Mutating a nanobody against an Arm DNA-binding domain

The target is an Arm DNA-binding domain-containing protein from Gammaproteobacteria.

Target sequence: MSLSDNWLRAINGNPYLEKPEFADRDGLSVRITPAGTITWQYRFRIDNPSGCLTFGLYPDLGLADARKLVPV

Starting nanobody, numbered sequentially along the chain: QVQLQESGGGLVQAGGSLRLSCAASGQTSSILASGWFRQAPGKEREFVALIASFGGSTYYADSVQGRFTISRDNAETTVYLQMNSLKPEDTAVYYCAAATKLSSDYRKMFDYWGQGTQVTVSS

Structure prediction before any mutation:
């Protein structure tokens, strides 16, 4: 199930006690803190194990723009 | 259009320390991660360390974990590699690299490279 902007907007800045990480597609995901801070993550490989690059905050970087950074 | 320049390399005895610096210029706001790689003669270039521009998460190769520390200044234009407990096996040309694109293959992610600085660790 991919992310939606409406869902992210509803979470942003509000107390959050649910699952801390949600995948979108192609290695893109978000991590959400109990304070409702939403961070963009991208999974990549460094030999073994793989890494996860944090590269921005919602909504400074919106869903559409985050998706544009993901390789095709 | 990012330019990278390494400094701080040299000759050091085993057990010693060196600190490498990497100055970035140009469109540095486009950098998603900064890293260090190294290449010994006759070997492939290998990953050493990286630091994410956002949030500052760090990753290290197993061979340097606990001995090397990657960091950057507050302006995010200079990245450092503190190398402690150096071994002859650490002898290599060290390259600073900047990632401006996402890729599942980290080698493709790093699209800008410095000229390299020689580190030689004598026994």
């Amino acid at each position: 199930m991919s992310l939606s902007d409406n869902w992210l907007r509803a979470i942003n800045g509000n107390p959050y006690l649910e699952k801390p990480e949600f995948a979108d597609r192609d290695g893109l995901s978000v991590r959400i803190t109990p304070a409702g801070t939403i961070t963009w993550q991208y999974r990549f490989r460094i030999d073994n194990p793989s890494g996860c690059l944090t590269f921005g905050l919602y909504p400074d970087l919106g869903l559409a723009d985050a998706r544009k950074l993901v390789p095709v | 259009q990012v330019q990278l320049q390494e400094s701080g390399g040299g000759l050091v005895q085993a057990g010693g320390s060196l600190r490498l610096s990497c100055a970035a210029s140009g469109q540095t706001s486009s950098i998603l991660a900064s890293g260090w790689f190294r290449q010994a003669p006759g070997k492939e270039r290998e990953f050493v360390a990286l630091i994410a521009s956002f949030g500052g998460s760090t990753y290290y190769a197993d061979s340097v974990q606990g001995r090397f520390t990657i960091s950057r200044d507050n302006a995010e234009t200079t990245v450092y590699l503190q190398m402690n407990s150096l071994k002859p096996e650490d002898t290599a040309v060290y390259y600073c690299a900047a990632a401006t694109k996402l890729s599942s293959d980290y080698r493709k992610m790093f699209d800008y490279w410095g000229q390299g600085t020689q580190v030689t660790v004598s026994s």

All structures and binding effects here are computed, so experiments might show something different.

The first mutant combines p.Gly56Ser and p.Tyr59Asn in CDR2. Gly56 has no steady contact, while Tyr59 lies against target Phe44 and Gly51 and hydrogen-bonds to the Cys52 backbone. The predicted effect on binding is favorable, making this the current lead. Asn59 keeps that bond and trades Phe44 for Ile46. Binder residues 54 and 57 gain hydrogen bonds to target Thr54, suggesting that CDR2 settles more closely against this strand.

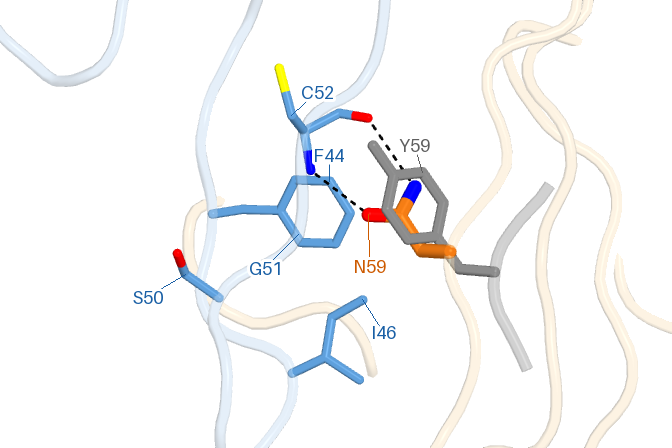
Close-up of p.Tyr59Asn near target Phe44, Ile46 and Cys52, with the old side chain gray, the new one orange and target residues blue. Each close-up shows one of several predicted models, with close polar atoms joined by dashes; some don't hold up in repeat predictions, and the text doesn't count them.

Next come p.Leu32Arg and p.Phe54Pro. Leu32, in CDR1, grazes target Leu53, and Phe54 covers target Thr39 and Thr54 through Leu57. Predicted affinity turns out far lower, with no reliable pose. Proline removes a broad aromatic surface and constrains the backbone, though the arginine may contribute too.

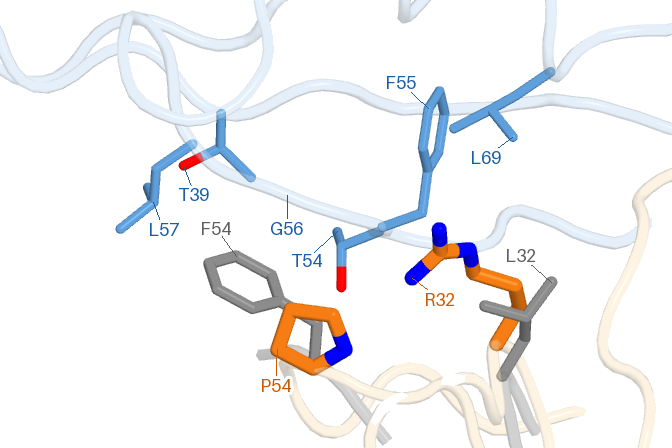
p.Phe54Pro and p.Leu32Arg, with target Thr54, Phe55 and Leu69.

Another mutant has p.Asn59Thr, p.Leu102Val and p.Tyr106Met. Asn59 bonds to the target's Cys52 backbone. In CDR3, Leu102 nestles among target Tyr42, Phe55, Leu69 and Val70, and Tyr106 meets Phe44 and Ile46. Carrying these, the binder is expected to bind far worse than the current lead. The model cannot place it confidently; valine may be too short for that hydrophobic patch.

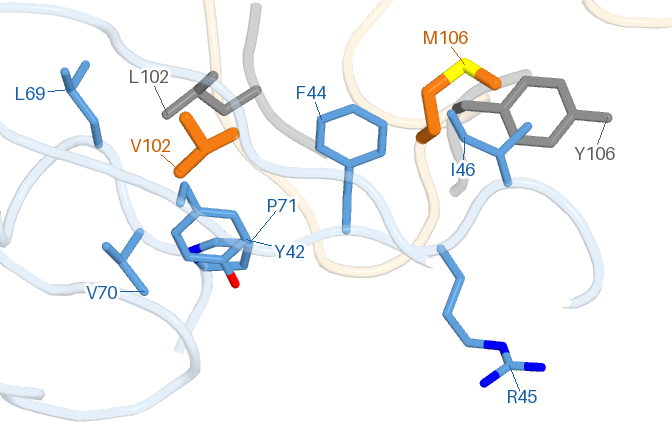
p.Leu102Val and p.Tyr106Met, with target Tyr42, Phe44 and Leu69.

With p.Ala52Lys and p.Leu102Pro, the changes fall on an alanine touching target Leu53 and on the same leucine. The modelled mutant associates far less readily than the current lead and finds no convincing pose. Lysine could crowd the target strand, and proline could distort CDR3.

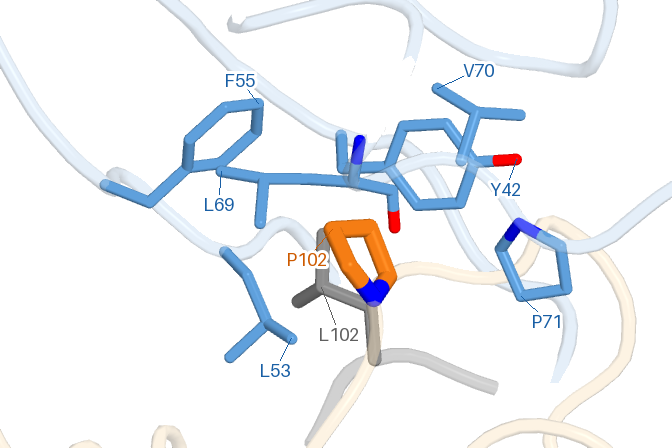
p.Leu102Pro, with target Tyr42, Phe55 and Leu69.

The pair p.Leu102Arg and p.Ser103Tyr changes that leucine and its neighbor, which skims target Tyr42, Phe44 and Pro71. Relative to the current lead, the predicted interaction is far weaker. No dependable pose emerges, plausibly because a charge and extra bulk fit poorly among hydrophobic side chains.

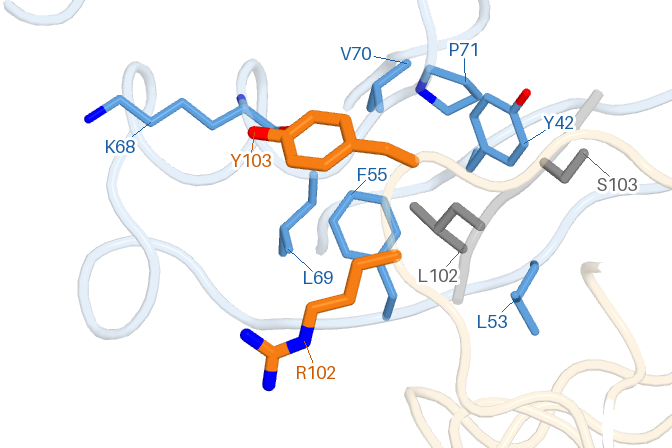
p.Leu102Arg and p.Ser103Tyr laid onto the earlier design's pose, near target Tyr42, Leu69 and Pro71.

Then p.Ser103Asn and p.Tyr106Asp replace the lightly touching serine and the tyrosine on target Phe44 and Ile46. This mutant is computed to bind about as strongly as the current lead, which stays. Both new residues keep the old contacts, so the ring at 106 seems dispensable in this arrangement.

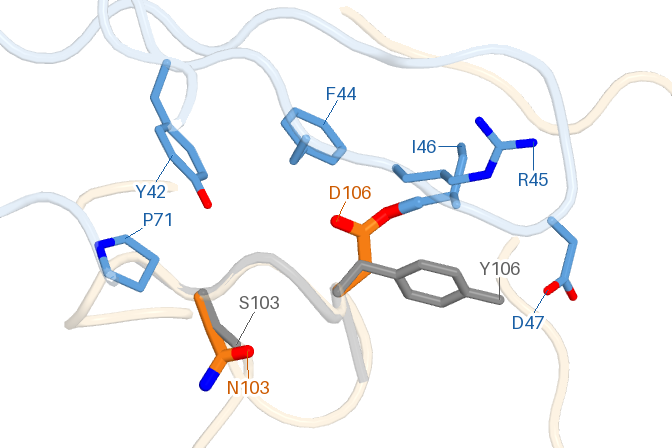
p.Tyr106Asp and p.Ser103Asn, with target Phe44, Ile46 and Pro71.

In CDR2, p.Ala52Asp and p.Ser57Asp alter the alanine on target Leu53 and a serine hydrogen-bonded to target Thr54. The prediction is favorable, and this becomes the current lead. Asp52 bonds to the Thr54 backbone. Asp57 keeps the serine's bonds, packs against target Cys52 and Leu53, and forms a salt bridge with Arg31. Carboxylates probably suit this strand because it offers hydrogen-bond donors beside a positive charge.

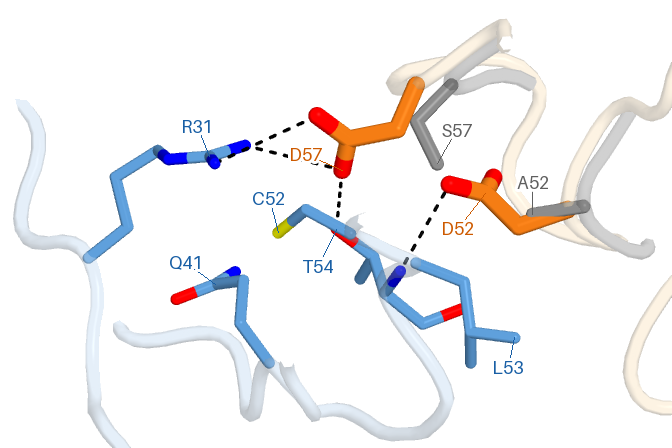
p.Ser57Asp and p.Ala52Asp, with target Arg31, Leu53 and Thr54.

The next mutations are p.Leu102Phe and p.Tyr106Leu. Leu102 now also touches target Leu53, and Tyr106 still rests on Phe44 and Ile46. Computed affinity comes out lower. Leu106 keeps those contacts, but Phe102 swaps Leu53 for Pro71, and binder Asp57 loses its packing and its bond to the target backbone. The larger ring may shift the binder away from the strand.

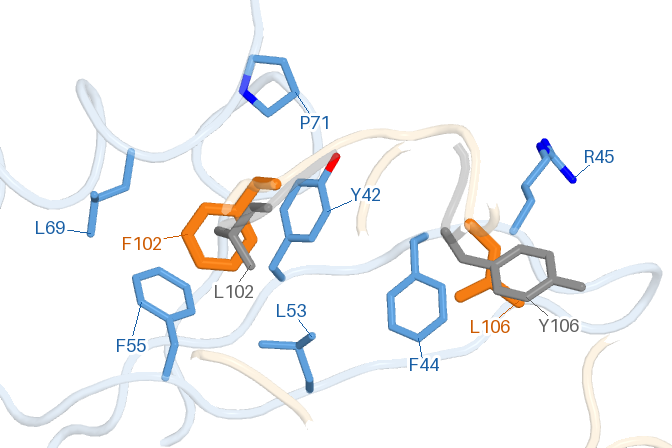
p.Leu102Phe and p.Tyr106Leu, with target Phe44, Leu53 and Pro71.

Now p.Leu32Arg joins p.Asp57Thr. Leu32 only brushes target Thr54 and Phe55, whereas Asp57 pairs with Arg31 and bonds to Thr54. The binder is predicted to bind worse than the current lead. Arg32 reaches target Leu69, but neutral Thr57 gives up the salt bridge and the backbone bond, a likely cost.

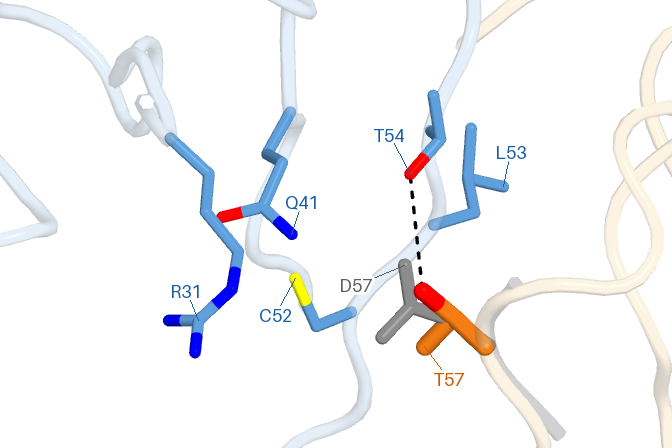
p.Asp57Thr, with target Arg31, Cys52 and Thr54.

Take p.Asp52Asn with p.Asn59Tyr. Asp52 contacts target Leu53 and Thr54, and Asn59 contacts Ile46, Gly51 and Cys52. In the model, the mutant associates less readily than the current lead. Tyr59 regains target Phe44, but Asn52 stops packing on Thr54 and binder Asp57 loses its salt bridge, which may outweigh that gain.

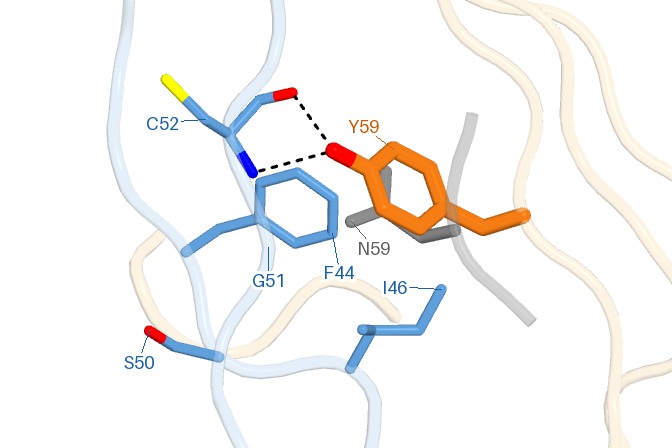
p.Asn59Tyr, with target Phe44, Ile46 and Gly51.

A triple mutant carries p.Leu50Ile, p.Ser53Ala and p.Leu102Pro. Leu50 leans on target Phe44, Ser53 grazes Thr54, and Leu102 fills the hydrophobic patch. The expected interaction is far weaker, with no trustworthy pose. Proline at 102 is again a suspect, although it is never tested alone.

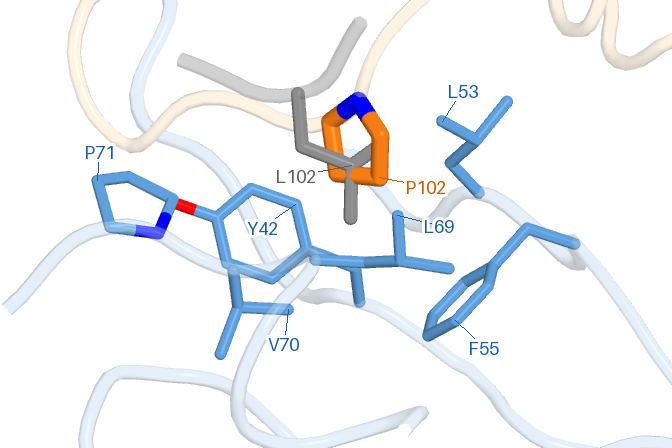
p.Leu102Pro, with target Tyr42, Leu53 and Val70.

Consider p.Asn59Val, p.Ser104Ala and p.Tyr106Phe. Asn59 bonds to target Cys52, Ser104 makes a backbone bond with Tyr42, and Tyr106 sits on Phe44 and Ile46. This mutant is predicted to bind more strongly and takes over as the current lead. Val59 retains only target Gly51. Ala104 meets Pro71, Phe106 covers Phe44, Asn48 and Pro49, and both bond through their backbones to Asn48, while binder Ser103 takes up the Tyr42 bond. Shedding hydroxyls may let CDR3 fit this target loop more snugly.

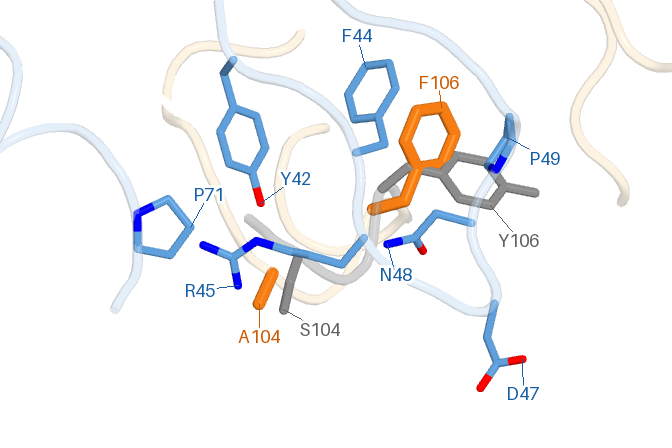
p.Tyr106Phe and p.Ser104Ala, with target Phe44, Asn48 and Pro71.

Next are p.Phe54Tyr and p.Ser103Asn. Phe54 lies over target Thr54, Phe55 and Gly56, and Ser103 holds the backbone bond to Tyr42. The computed effect is unfavorable. Tyr54 keeps the ring's contacts, but Asn103 loses the bond and binder Leu102 leaves target Leu69. Asparagine may be harder to accommodate now that 103 is engaged.

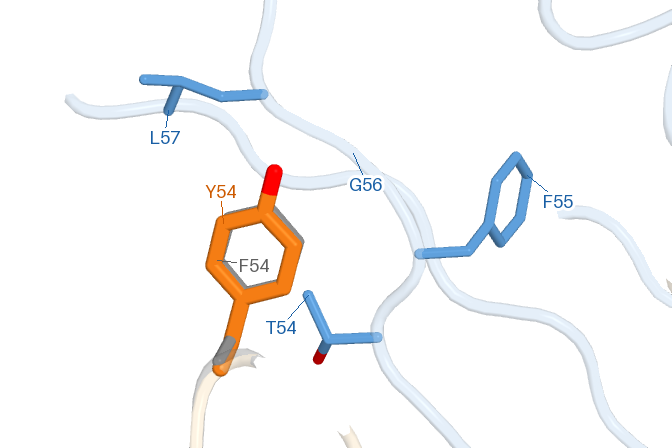
p.Phe54Tyr, with target Thr54, Phe55 and Gly56.

Here p.Phe54Tyr, on that same strand, is paired with p.Ser34Thr, at a CDR1 position lacking steady target contact. Predicted affinity is higher, so both enter the current lead. Tyr54 touches what phenylalanine did and Thr34 gains no steady contact, leaving the improvement unexplained. The comparison does suggest that Asn103 hurt the previous mutant.

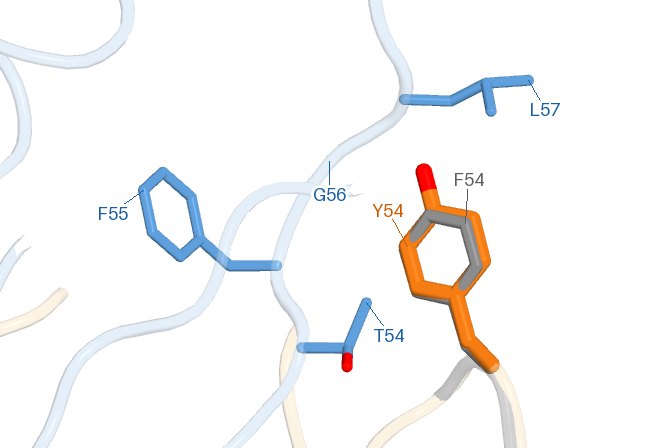
p.Phe54Tyr beside the target stretch from Thr54 to Leu57.

Both p.Ser56Asp and p.Val59Ile alter light contacts: Ser56 near target Arg31 and Thr54, and Val59 near Phe44 and Pro49 through Cys52. The modelled binder binds far worse than the current lead. Asp56 bonds to target Thr54 and Ile59 packs more closely, yet binder Leu102 loses target Leu53 and Ser103 its Tyr42 bond. Local gains in CDR2 may be unseating CDR3.

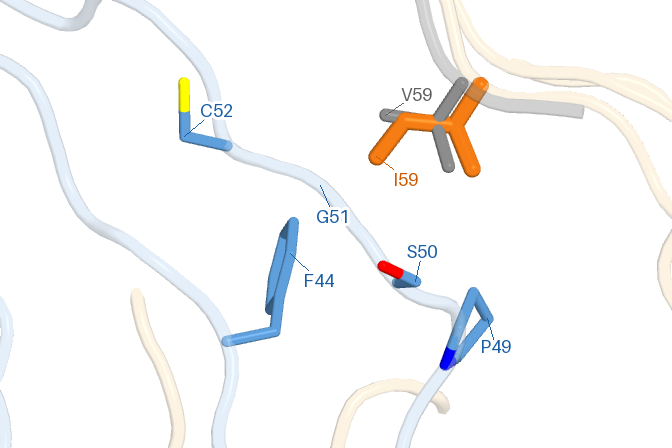
p.Val59Ile, with target Phe44, Pro49 and Gly51.

With p.Asp52Asn and p.Leu102Met, the mutant changes the aspartate on target Leu53 and Thr54 and the leucine in the hydrophobic patch. It is expected to associate far less readily than the current lead. Met102 keeps most contacts, replacing packing on target Leu69 with a backbone bond. As with the earlier Asn52, binder Asp57 loses its salt bridge, hinting that Asp52 helps position it.

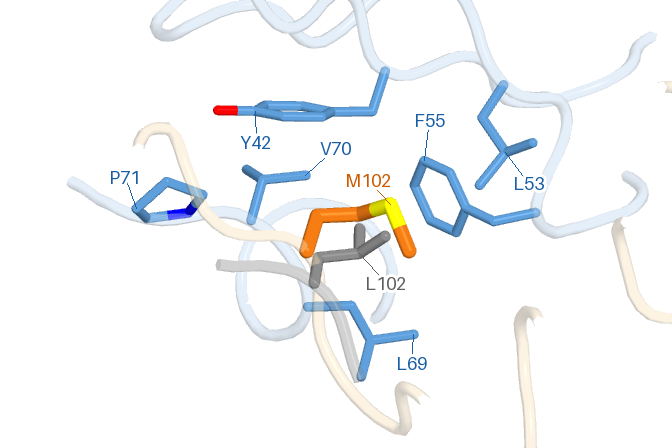
p.Leu102Met, with target Tyr42, Phe55 and Leu69.

Then come p.Val59Lys and p.Ala104Gly. Val59 skims the target around Gly51, while Ala104 packs against Arg45 and Pro71 and bonds to Asn48. The predicted interaction is far weaker than the current lead's. Lys59 touches only Gly51, Gly104 bonds to Tyr42 instead, and binder Phe106 also loses its Asn48 bond. Removing the methyl group probably loosens CDR3, though lysine may share the blame.

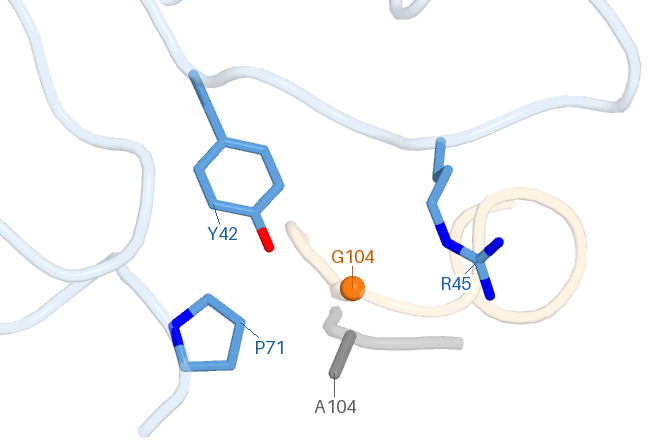
p.Ala104Gly, with target Tyr42, Arg45 and Pro71.

Another mutant combines p.Asp57Ser, p.Ser103Leu and p.Phe106Tyr, at residues engaging target Arg31 and Thr54, Tyr42, and the Phe44 to Pro49 loop, respectively. It is computed to bind far less strongly than the current lead. Ser57 keeps neither partner, bonding to the Cys52 backbone instead. Leu103 retains its bond, but Tyr106 and Ala104 both let go of target Asn48, so both binder loops appear to suffer.

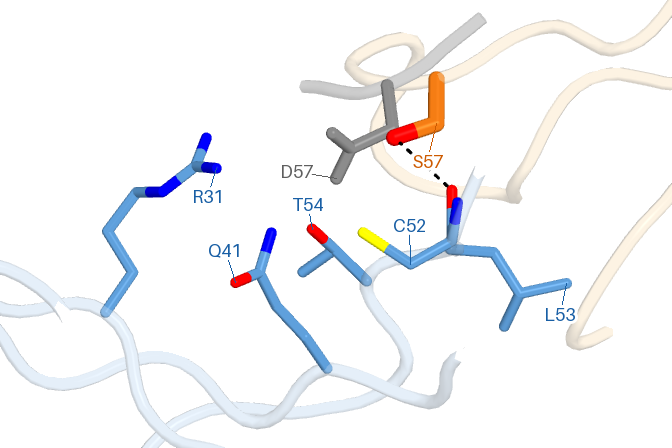
p.Asp57Ser, with target Arg31, Cys52 and Thr54.

The pair p.Asp52Asn and p.Tyr54Phe changes two residues on the target strand, spanning Leu53 to Gly56. The predicted effect is strongly unfavorable. Phe54 keeps the ring's contacts, but Asn52 loses target Thr54, and binder Asp57 loses its packing and a Thr54 bond. Disturbance of the aspartate pair is again a plausible cause.

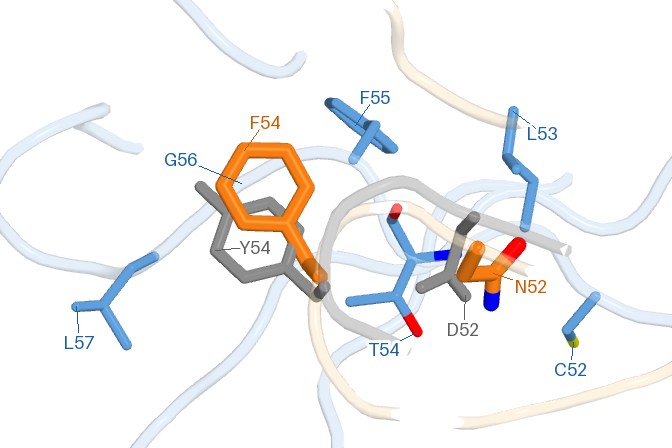
p.Tyr54Phe and p.Asp52Asn, with target Leu53, Thr54 and Phe55.

The best design overall is therefore the lead established by p.Ser34Thr and p.Phe54Tyr, which also carries p.Ala52Asp, p.Gly56Ser, p.Ser57Asp, p.Tyr59Val, p.Ser104Ala and p.Tyr106Phe. It is predicted to bind far better than the start, with a confidently modelled interface.

Final sequence: QVQLQESGGGLVQAGGSLRLSCAASGQTSSILATGWFRQAPGKEREFVALIDSYGSDTVYADSVQGRFTISRDNAETTVYLQMNSLKPEDTAVYYCAAATKLSADFRKMFDYWGQGTQVTVSS

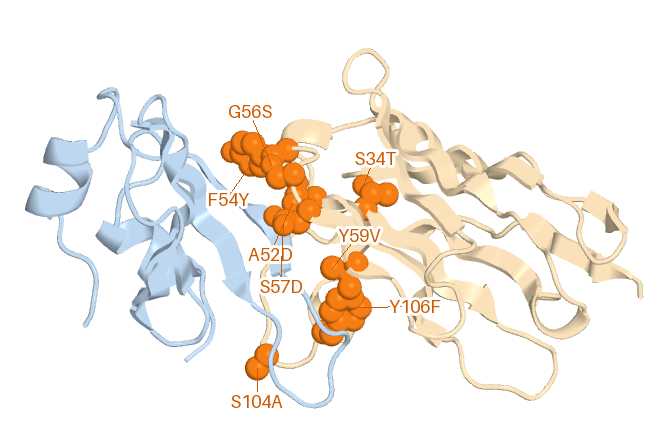
The final complex, with the target pale blue, the binder pale orange and side chains differing from the start as orange spheres.

Against the target's Cys52 to Gly56 strand, the predictions favor aspartates at binder positions 52 and 57, bonding to Thr54 with Asp57 also pairing with Arg31, and an aromatic ring at 54. They favor leucine at 102 for the patch of target Tyr42, Leu53, Phe55, Leu69 and Val70. Beside it, they favor small Ser103 and Ala104 and a phenylalanine at 106, making backbone bonds to target Tyr42 and Asn48, while binder Phe47 and Met109 add nonpolar packing on target Pro49 and Phe44.

The predictions argue against replacing Leu102, neutralizing either aspartate, putting proline at 54 or glycine at 104, and enlarging Val59. Since every mutant combines changes, these preferences are inferences, best supported where a pattern recurs, as at 52, 57 and 102.